The target is a gamma-glutamylcyclotransferase family protein from Solidesulfovibrio, and the binder is a nanobody.

Target sequence: MVLLYNFFARKRAAESAEGQPGQAGPEATAAGDGSSHVFVYGTLRRGFSNHRFLAGARFVGPGRTVDAHGLYLEAGIPYLAAGEGRYPVIGEVYAVDAAILASLDELEEHPRVYTRRPALIVLGDGRRLTAWVYFANEPQGAPLASGDFADAGGVSSKSGPANSEDNAPD

Starting nanobody, numbered sequentially along the chain: QVQLVESGGALVQPGGSLRLSCAASGFTVSDNPMRWYRQAPGKEREWVAGMRPGASIKSYEDSVKGRFTISRDDARNTVYLQMNSLKPEDTAVYYCNVFLGQNYWGQGTQVTVSS

Modelled complex:
């Protein structure tokens, strides 16, 4: 049982045959165990400052967006600009429960600053799935040359001689 | 140990101005989204303004755009809300907020706009 490119297409076809189009919105990102897939490309990635907000989430795998977008960097914070055609965006997919998803929405100030939308992701092992992605409403800062936030020298949560891997305030 | 302490609330006449302060400790304001909320009598708490990490990204609820300005002083670890052209409907308790895995709130500061 693999969530591939055709998962989203099969769900849409079934909805068209049975009822009204458009009922598959948030459910299109479902992981099949009551959780949702989220694709993270910035400070929520492993090794970066906000990764702790994914504590308890199940890591699904590394991945990239199927569609090409743009990344901008301002004050160490990436802003994903939808549909700019520059590159696939590199990141990680997690399965999150409703509580974690709500926490991410608070952190990202959805929908006032970022808008969470479904997007097709190809995992490092070739599987495809639909995941929630936080797109910036108004991208800020300088454009990045690549779709990998790690290449841009983002916020280094691993620097420092002490327990910087634990990003919780003391 | 995370602490937010608001101050600056007062009674003012319509058209007046106030500056609210939120002194933060236990975390760095420049690294976190900082927000102001307000709660009027008999209403739910509502978001008013927010400031993203870094210097320039600010957002406002529609009814306060052009009248309120959020800012911060990183050296003092303090966030401000400059409130101009105040109206009676701005009367509320104003709260400073940060989300660090859970929401943290200050005690609030009362703003009353009345003639």
């Amino acid at each position: 049982m693999v969530l591939l490119y055709n998962f989203f297409a099969r769900k849409r076809a079934a909805e068209s045959a049975e009822g009204q189009p458009g009922q598959a919105g948030p459910e299109a990102t479902a992981a099949g165990d009551g959780s949702s897939h989220v694709f993270v490309y910035g400070t929520l990635r492993r090794g970066f400052s906000n990764h702790r907000f994914l504590a308890g989430a199940r890591f699904v795998g590394p991945g990239r967006t199927v569609d090409a977008h743009g990344l901008y960097l301002e004050a160490g914070i990436p802003y994903l600009a939808a549909g700019e055609g520059r590159y696939p965006v590199i990141g990680e997919v997690y399965a999150v429960d409703a509580a974690i998803l709500a926490s991410l929405d608070e952190l990202e100030e959805h929908p006032r600053v970022y808008t969470r939308r479904p997007a097709l992701i190809v995992l490092g092992d070739g599987r495809r799935l639909t995941a929630w992605v936080y797109f910036a409403n108004e991208p800020q800062g300088a454009p990045l040359a690549s779709g990998d936030f790690a290449d841009a020298g983002g916020v280094s949560s691993k620097s420092g001689p002490a327990n910087s891997e634990d990003n919780a305030p003391d | 140990q995370v602490q937010l302490v608001e101050s600056g609330g007062a009674l003012v006449q319509p058209g007046g101005s106030l500056r609210l302060s939120c002194a933060a400790s236990g975390f760095t304001v420049s690294d976190n989204p900082m927000r102001w909320y307000r709660q009027a009598p008999g209403k739910e708490r509502e978001w008013v303004a927010g400031m993203r990490p870094g210097a320039s990204i600010k957002s406002y609820e529609d009814s306060v755009k052009g009248r309120f300005t959020i800012s911060r002083d990183d050296a003092r670890n303090t966030v401000y809300l400059q409130m101009n052209s105040l109206k009676p409907e701005d009367t509320a308790v104003y709260y400073c907020n940060v989300f660090l895995g859970q929401n943290y709130w200050g005690q609030g500061t009362q703003v009353t706009v009345s003639s």

Everything below, from the structures to the binding effects, comes from computation; none of it has been measured in a laboratory.

The first mutant carries N32H in CDR1 and N103H in CDR3, and the pair is predicted to be advantageous, so it becomes the running best. Residue 32 has no steady contact with the target before or after. Residue 103 changes more: Asn103 only grazes the target's Glu106, while His103 hydrogen-bonds to it. A histidine can hydrogen-bond and may carry some positive charge, which probably suits an acidic neighbor. The contacts point to position 103, but neither replacement is tested alone.

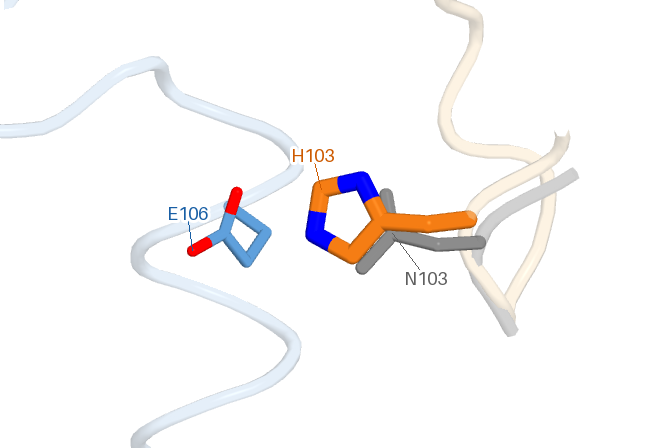
Close-up of N103H beside the target's Glu106, with the old side chain in gray, the new one in orange and the target in blue. Dashes in these pictures mark polar contacts in a single prediction; some don't hold up in repeat predictions, and the text doesn't count them.

The next mutant combines P53I in CDR2 with F99A in CDR3. Together they are predicted to be strongly damaging, and the running best stays. Pro53 makes only light contact with the target's Ala75 and Ile77, whereas Phe99 sits against Phe53, Ser103 and Glu106. The model finds no dependable placement for the mutant, so there are no new contacts to read. Alanine is far smaller than phenylalanine, and the lost aromatic surface is a likely contributor, though P53I may share the blame.

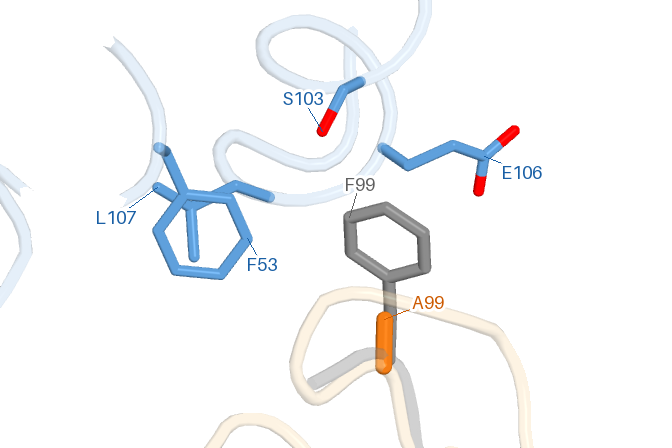
F99A modelled onto the earlier pose, near the target's Phe53, Ser103, Glu106 and Leu107.

P33N in CDR1 is now paired with F99R in CDR3. Predicted affinity decreases sharply, and the running best is kept. Pro33 rests against the target's Glu109, and Phe99 fills the same mixed patch as before. Arginine could in principle attract Glu106, but it gives up the aromatic ring that faces the target's Phe53, which may matter more. Again the binding pose is not reliable, and the two effects cannot be separated.

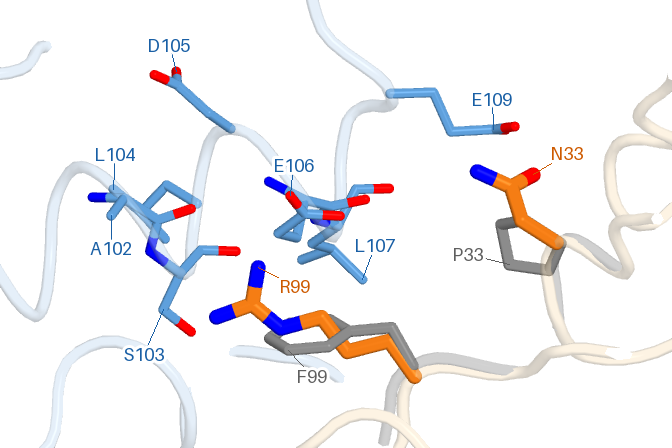
P33N and F99R modelled onto the earlier pose, near target residues including Ser103, Glu106 and Glu109.

Three replacements come together in the following mutant: R52F and P53A in CDR2, and F99Y in CDR3. The set is predicted to be highly deleterious and is not carried forward. The binder's Arg52 hydrogen-bonds to the target's Tyr79, forms a salt bridge with Glu109 and lies against Val113. Phenylalanine has no charge to offer Glu109, a plausible reason for the loss. Tyr99 keeps an aromatic ring but adds a polar hydroxyl, so its own share remains open.

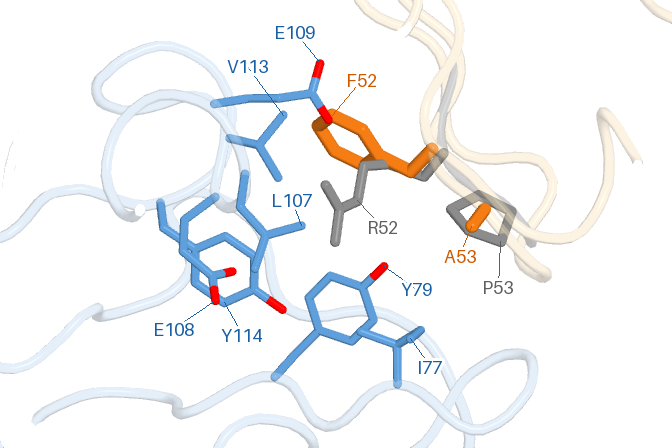
R52F and P53A modelled onto the earlier pose, near target residues including Tyr79, Glu109 and Val113.

Another triple mutant has A55H in CDR2 with F99R and H103K in CDR3. It is expected to reduce affinity greatly, leaving the running best in place. Ala55 just meets the target's Glu74, and His103 supplies the hydrogen bond to Glu106. Histidine at 55 and lysine at 103 could both suit acidic neighbors, so charge alone does not account for the result. The loss of Phe99's aromatic surface may, but no confident arrangement emerges to confirm it.

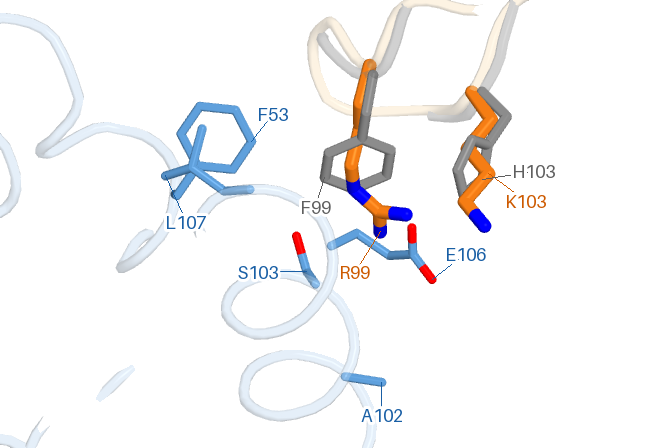
F99R and H103K modelled onto the earlier pose, near target residues including Phe53, Ser103 and Glu106.

I57A in CDR2 is then joined by L100I and G101F in CDR3. The combination is expected to hurt badly, and the design reverts to the running best. Ile57 lies against the target's Tyr79 and Gln140, while Leu100 and Gly101 lightly touch Phe53. Alanine offers less hydrophobic surface to Tyr79, and this may weaken the CDR2 side. The two CDR3 replacements change shape near Phe53 as well, so the cause stays shared.

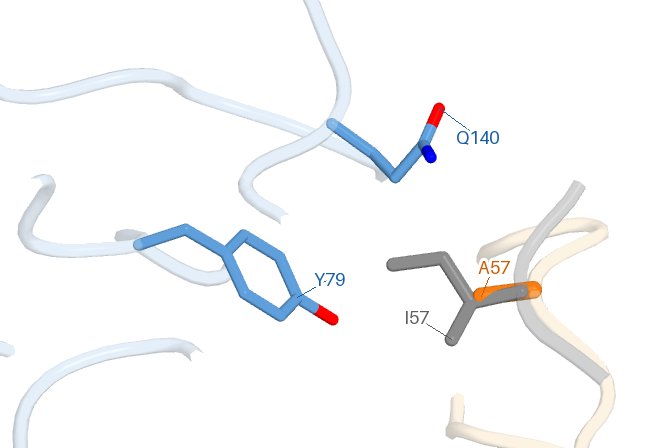
I57A modelled onto the earlier pose, beside the target's Tyr79 and Gln140.

The opposite change in size, I57W, appears with F99Y. This mutant too is predicted to be severely damaging, so nothing is carried forward. Tryptophan could stack on Tyr79, yet it is much bulkier than isoleucine and may not fit the space beside Gln140. At 99, tyrosine differs from phenylalanine by only one hydroxyl. The model does not settle on a pose, and it cannot say which replacement does the harm.

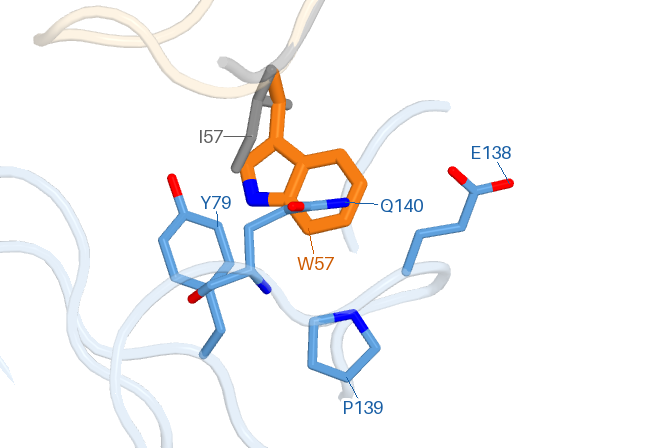
I57W modelled onto the earlier pose, near the target's Tyr79, Glu138, Pro139 and Gln140.

G54L in CDR2 and L100I in CDR3 make up the next mutant. Predicted affinity decreases by a wide margin, and the running best holds. Gly54 passes close to the target's Glu74 and Ala75, with no side chain of its own. Leucine puts a greasy group next to the charged Glu74, which could be crowded or poorly matched. L100I is a subtle change of shape, but its part is not isolated.

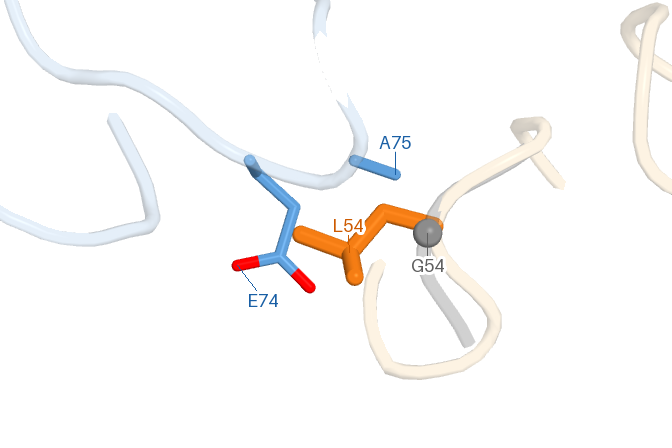
G54L modelled onto the earlier pose, beside the target's Glu74 and Ala75.

Next come P33V in CDR1 and F99L in CDR3. They are predicted to be highly deleterious together, and the design stays unchanged. Both new side chains are hydrophobic, as the old ones are. Leucine, however, lacks the flat ring that Phe99 lays against the target's Phe53, Ser103 and Glu106, so greasiness alone may not be enough there. Val33 would replace Pro33 beside Glu109, and its effect is unresolved.

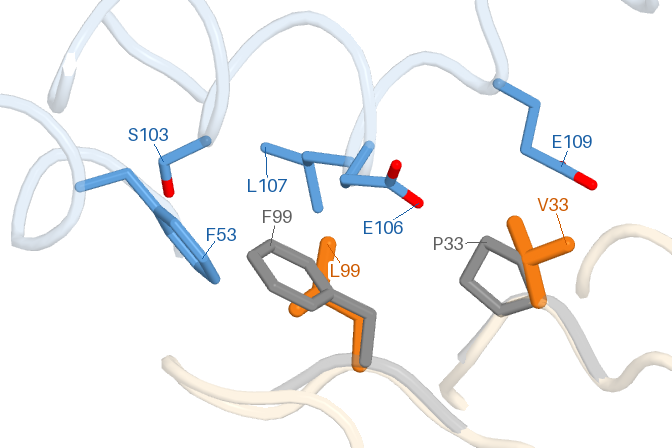
P33V and F99L modelled onto the earlier pose, near target residues including Phe53, Glu106 and Glu109.

R52K in CDR2 is tried with F99L again in CDR3. The outcome is a large predicted drop in affinity, and the running best remains. Lysine keeps the positive charge that faces the target's Glu109, but it has fewer hydrogen-bonding groups than arginine and may not serve Tyr79 and Glu109 equally well. Since F99L is also present, the test does not show that lysine fails by itself.

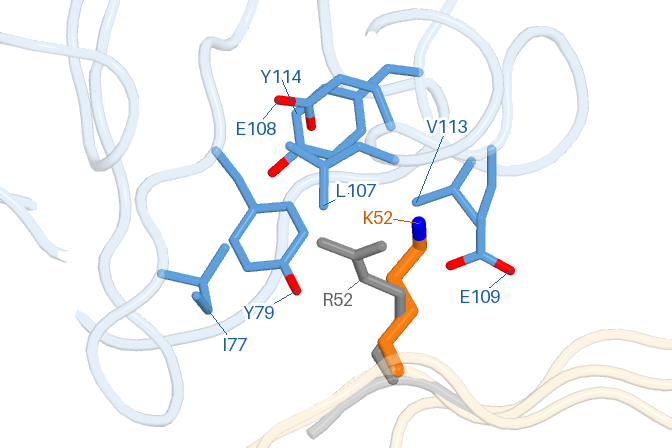
R52K modelled onto the earlier pose, near target residues including Tyr79, Glu109 and Val113.

R35K in CDR1 accompanies L100I in CDR3. This mutant is expected to reduce affinity heavily and is set aside. Arg35 has salt bridges with the target's Glu106 and Glu109 and a hydrogen bond to the backbone of Glu106, although it also sits near the like-charged Arg112. Lysine keeps the charge but may replace only part of that network. With no trustworthy pose and a second replacement at 100, the cause is uncertain.

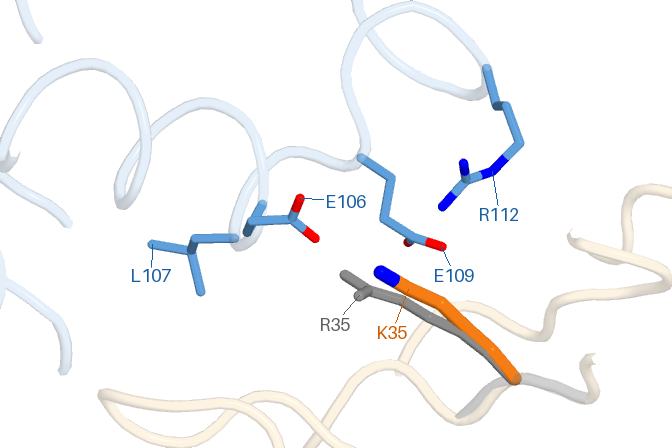
R35K modelled onto the earlier pose, near the target's Glu106, Leu107, Glu109 and Arg112.

Two CDR1 replacements, D31S and P33S, form the next mutant. They are predicted to be beneficial, and this design becomes the running best. Residue 31 has no steady contact in either version. At 33, proline's packing against the target's Glu109 gives way to a hydrogen bond from serine. A small polar side chain plausibly suits this acidic residue better than proline does. Removing the negative charge of Asp31 might also help near an acidic surface, so the credit stays shared.

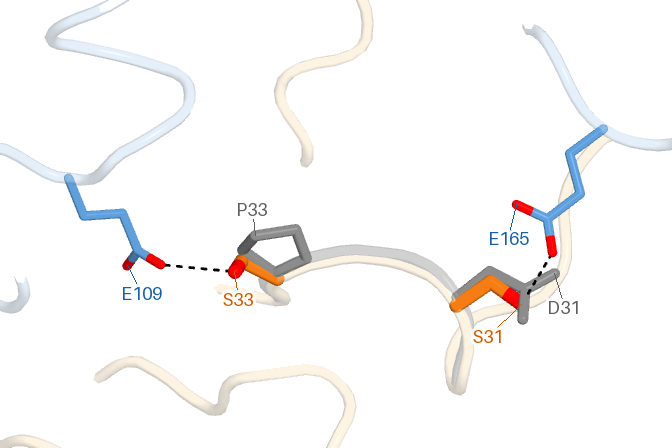
D31S and P33S near the target's Glu109 and Glu165, with the old binder laid onto the new pose.

From this improved design, S30G in CDR1 is combined with R52G in CDR2. The pair is predicted to be severely damaging, and the running best is retained. Ser30 has no steady target contact. Arg52 still holds Tyr79 and Glu109 and packs against Val113, and glycine has no side chain with which to do any of this. That loss is the likelier cause, though S30G is not tested separately.

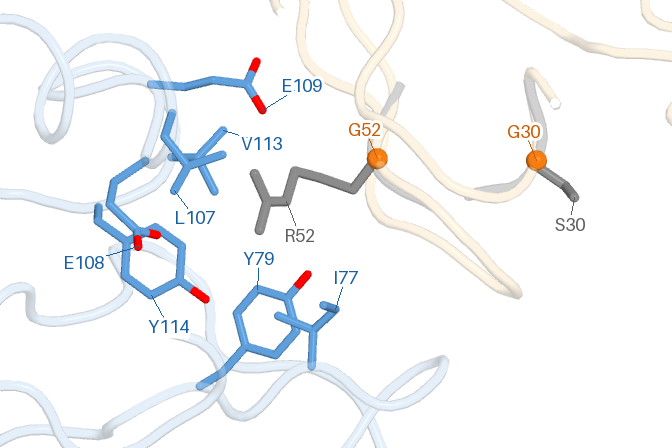
S30G and R52G modelled onto the earlier pose, near target residues including Tyr79, Glu109 and Val113.

S56A in CDR2 and L100M in CDR3 follow. The mutant is expected to hurt greatly, so neither replacement is kept. Ser56 hydrogen-bonds to the target's Glu74, and alanine cannot do so through its side chain. Leu100 uses its backbone to hydrogen-bond to the target's own Arg52, a contact that is missing with methionine. His103 gains packing against Glu106, but this evidently does not compensate in the prediction.

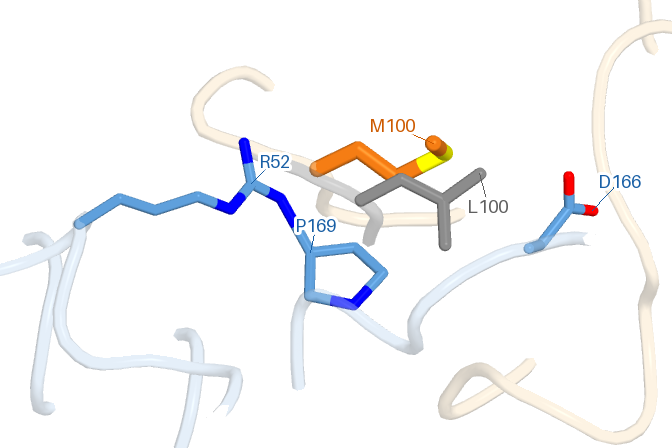
L100M near the target's Arg52, Asp166 and Pro169.

The next mutant brings S33G and R35K in CDR1 together with L56 in place of serine in CDR2, written S56L. Predicted affinity increases, and the mutant becomes the running best. The gain is not obvious from CDR1: Gly33 and Lys35 merely brush Glu109, and the hydrogen bond of Ser33 and the salt bridges of Arg35 disappear. Leu56, by contrast, packs against the target's Glu74 and Gln140, trading a hydrogen bond for broader contact. Elsewhere, the binder's Arg52 gains a hydrogen bond to the backbone of Leu107, while Leu100 loses its backbone bond to the target's Arg52. The added hydrophobic surface at 56 may outweigh the CDR1 losses, but the three replacements are not separated.

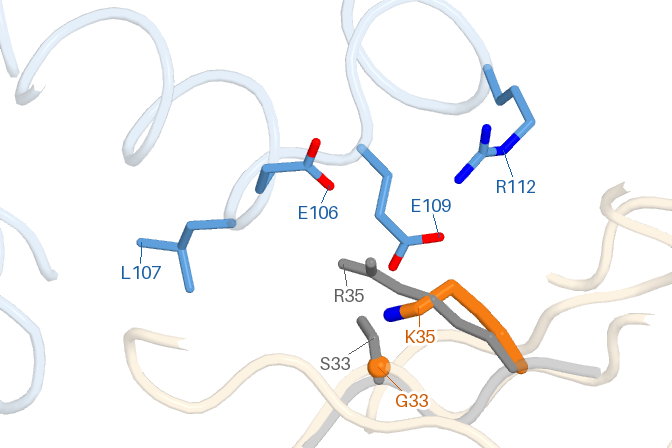
S33G and R35K near the target's Glu106, Leu107, Glu109 and Arg112.

R52V in CDR2 is now paired with L100D in CDR3. The mutant is predicted to be damaging, and the running best stands. Here the binder is modelled in a different pose: Val52 packs against the target's Arg64, Pro88 and Ile90, and Asp100 forms a salt bridge with Arg46. Valine cannot replace the charged and hydrogen-bonding contacts of Arg52, which may be why the original site is abandoned. The new contacts do not make up the difference.

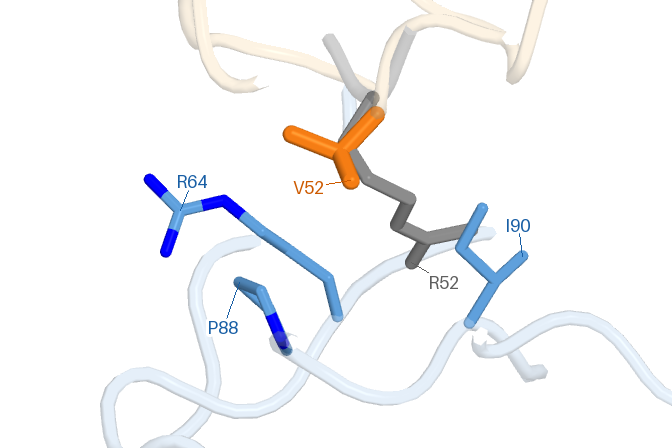
R52V near the target's Arg64, Pro88 and Ile90, with the old binder laid onto the new pose.

I57L in CDR2 joins F99Y in CDR3. Together they are expected to reduce affinity substantially, and the design does not change. Leucine is as hydrophobic as isoleucine but branches differently, so the surface facing Tyr79 and Gln140 changes shape. Tyr99 adds polarity where Phe99 packs against Phe53, Ser103, Glu106 and Leu107. Either mild change could matter, and the unsettled pose does not say which.

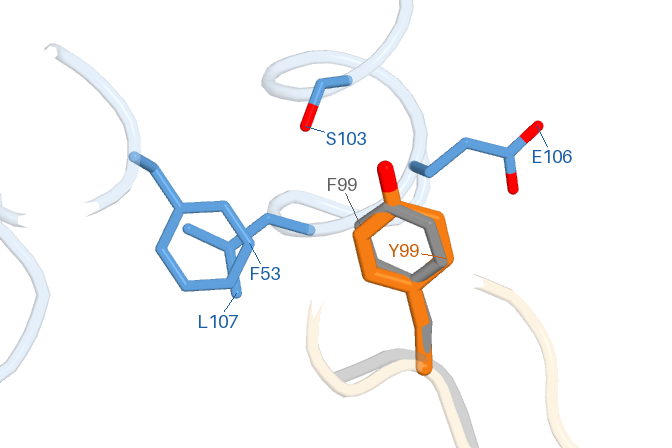
F99Y modelled onto the earlier pose, near the target's Phe53, Ser103, Glu106 and Leu107.

R52T and I57N, both in CDR2, make up the last mutant. They are predicted to be strongly deleterious, and the running best is kept. Threonine is polar but uncharged, so it cannot form Arg52's salt bridge with Glu109. Asparagine puts a polar group where Ile57 offers a hydrophobic face to Tyr79. Both losses plausibly contribute, in proportions that remain unknown.

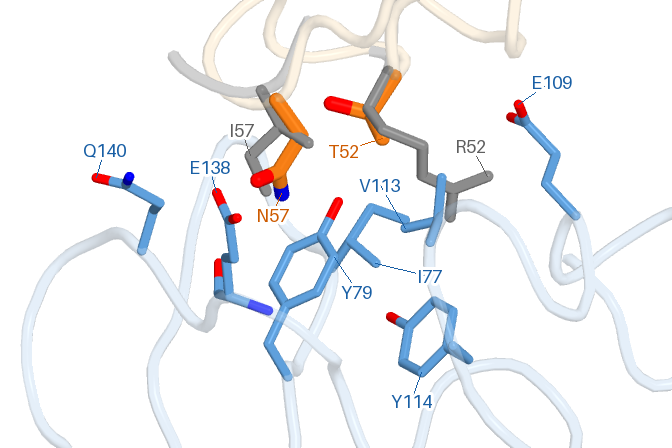
R52T and I57N modelled onto the earlier pose, near target residues including Tyr79, Glu109 and Gln140.

The overall best is therefore the mutant that introduces S33G, R35K and S56L on top of N32H, N103H and D31S. It is predicted to bind far better than the starting design, with moderate confidence in its modelled interface.

Final nanobody: QVQLVESGGALVQPGGSLRLSCAASGFTVSSHGMKWYRQAPGKEREWVAGMRPGALIKSYEDSVKGRFTISRDDARNTVYLQMNSLKPEDTAVYYCNVFLGQHYWGQGTQVTVSS

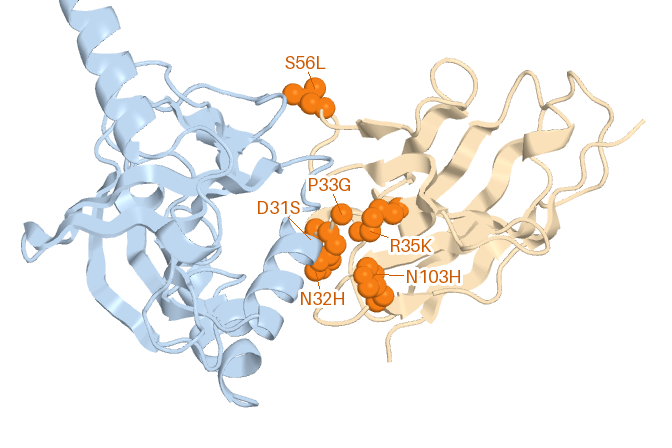
The whole final complex, with the target in pale blue, the binder in pale orange and the side chains that differ from the start as orange spheres.

For this target, the predictions favor a binder that joins a charged anchor to hydrophobic and aromatic contacts. Arg52 is the central anchor, reaching Tyr79, the backbone of Leu107, Glu109 and Val113. Every substitute tried there, including lysine, belongs to a losing mutant, so arginine is best kept. Phe99 belongs against Phe53, Ser103, Glu106 and Leu107; alanine, arginine, leucine and tyrosine all appear in losing combinations. Ile57 likewise seems to want its own size and shape beside Tyr79 and Gln140, since smaller, larger, polar and differently branched substitutes all fare badly in company.

Around this core, the predictions favor leucine at 56, packing against Glu74 and Gln140, and histidine at 103, bonding to Glu106. Ala55 contributes a backbone hydrogen bond to Glu74, and Trp47 packs against Arg112, though Trp47 is never varied. Position 33 accepts serine and then glycine in improving mutants. Lysine at 35 loses alongside L100I but wins alongside S33G and S56L, so its value depends on its partners or remains hidden by them. Leu100 is best left alone for now, because every mutant that changes it loses, although none changes it alone. The main things to avoid are giving up the arginine at 52, the phenylalanine at 99 or the isoleucine at 57, and assuming that a similar side chain will do the same job.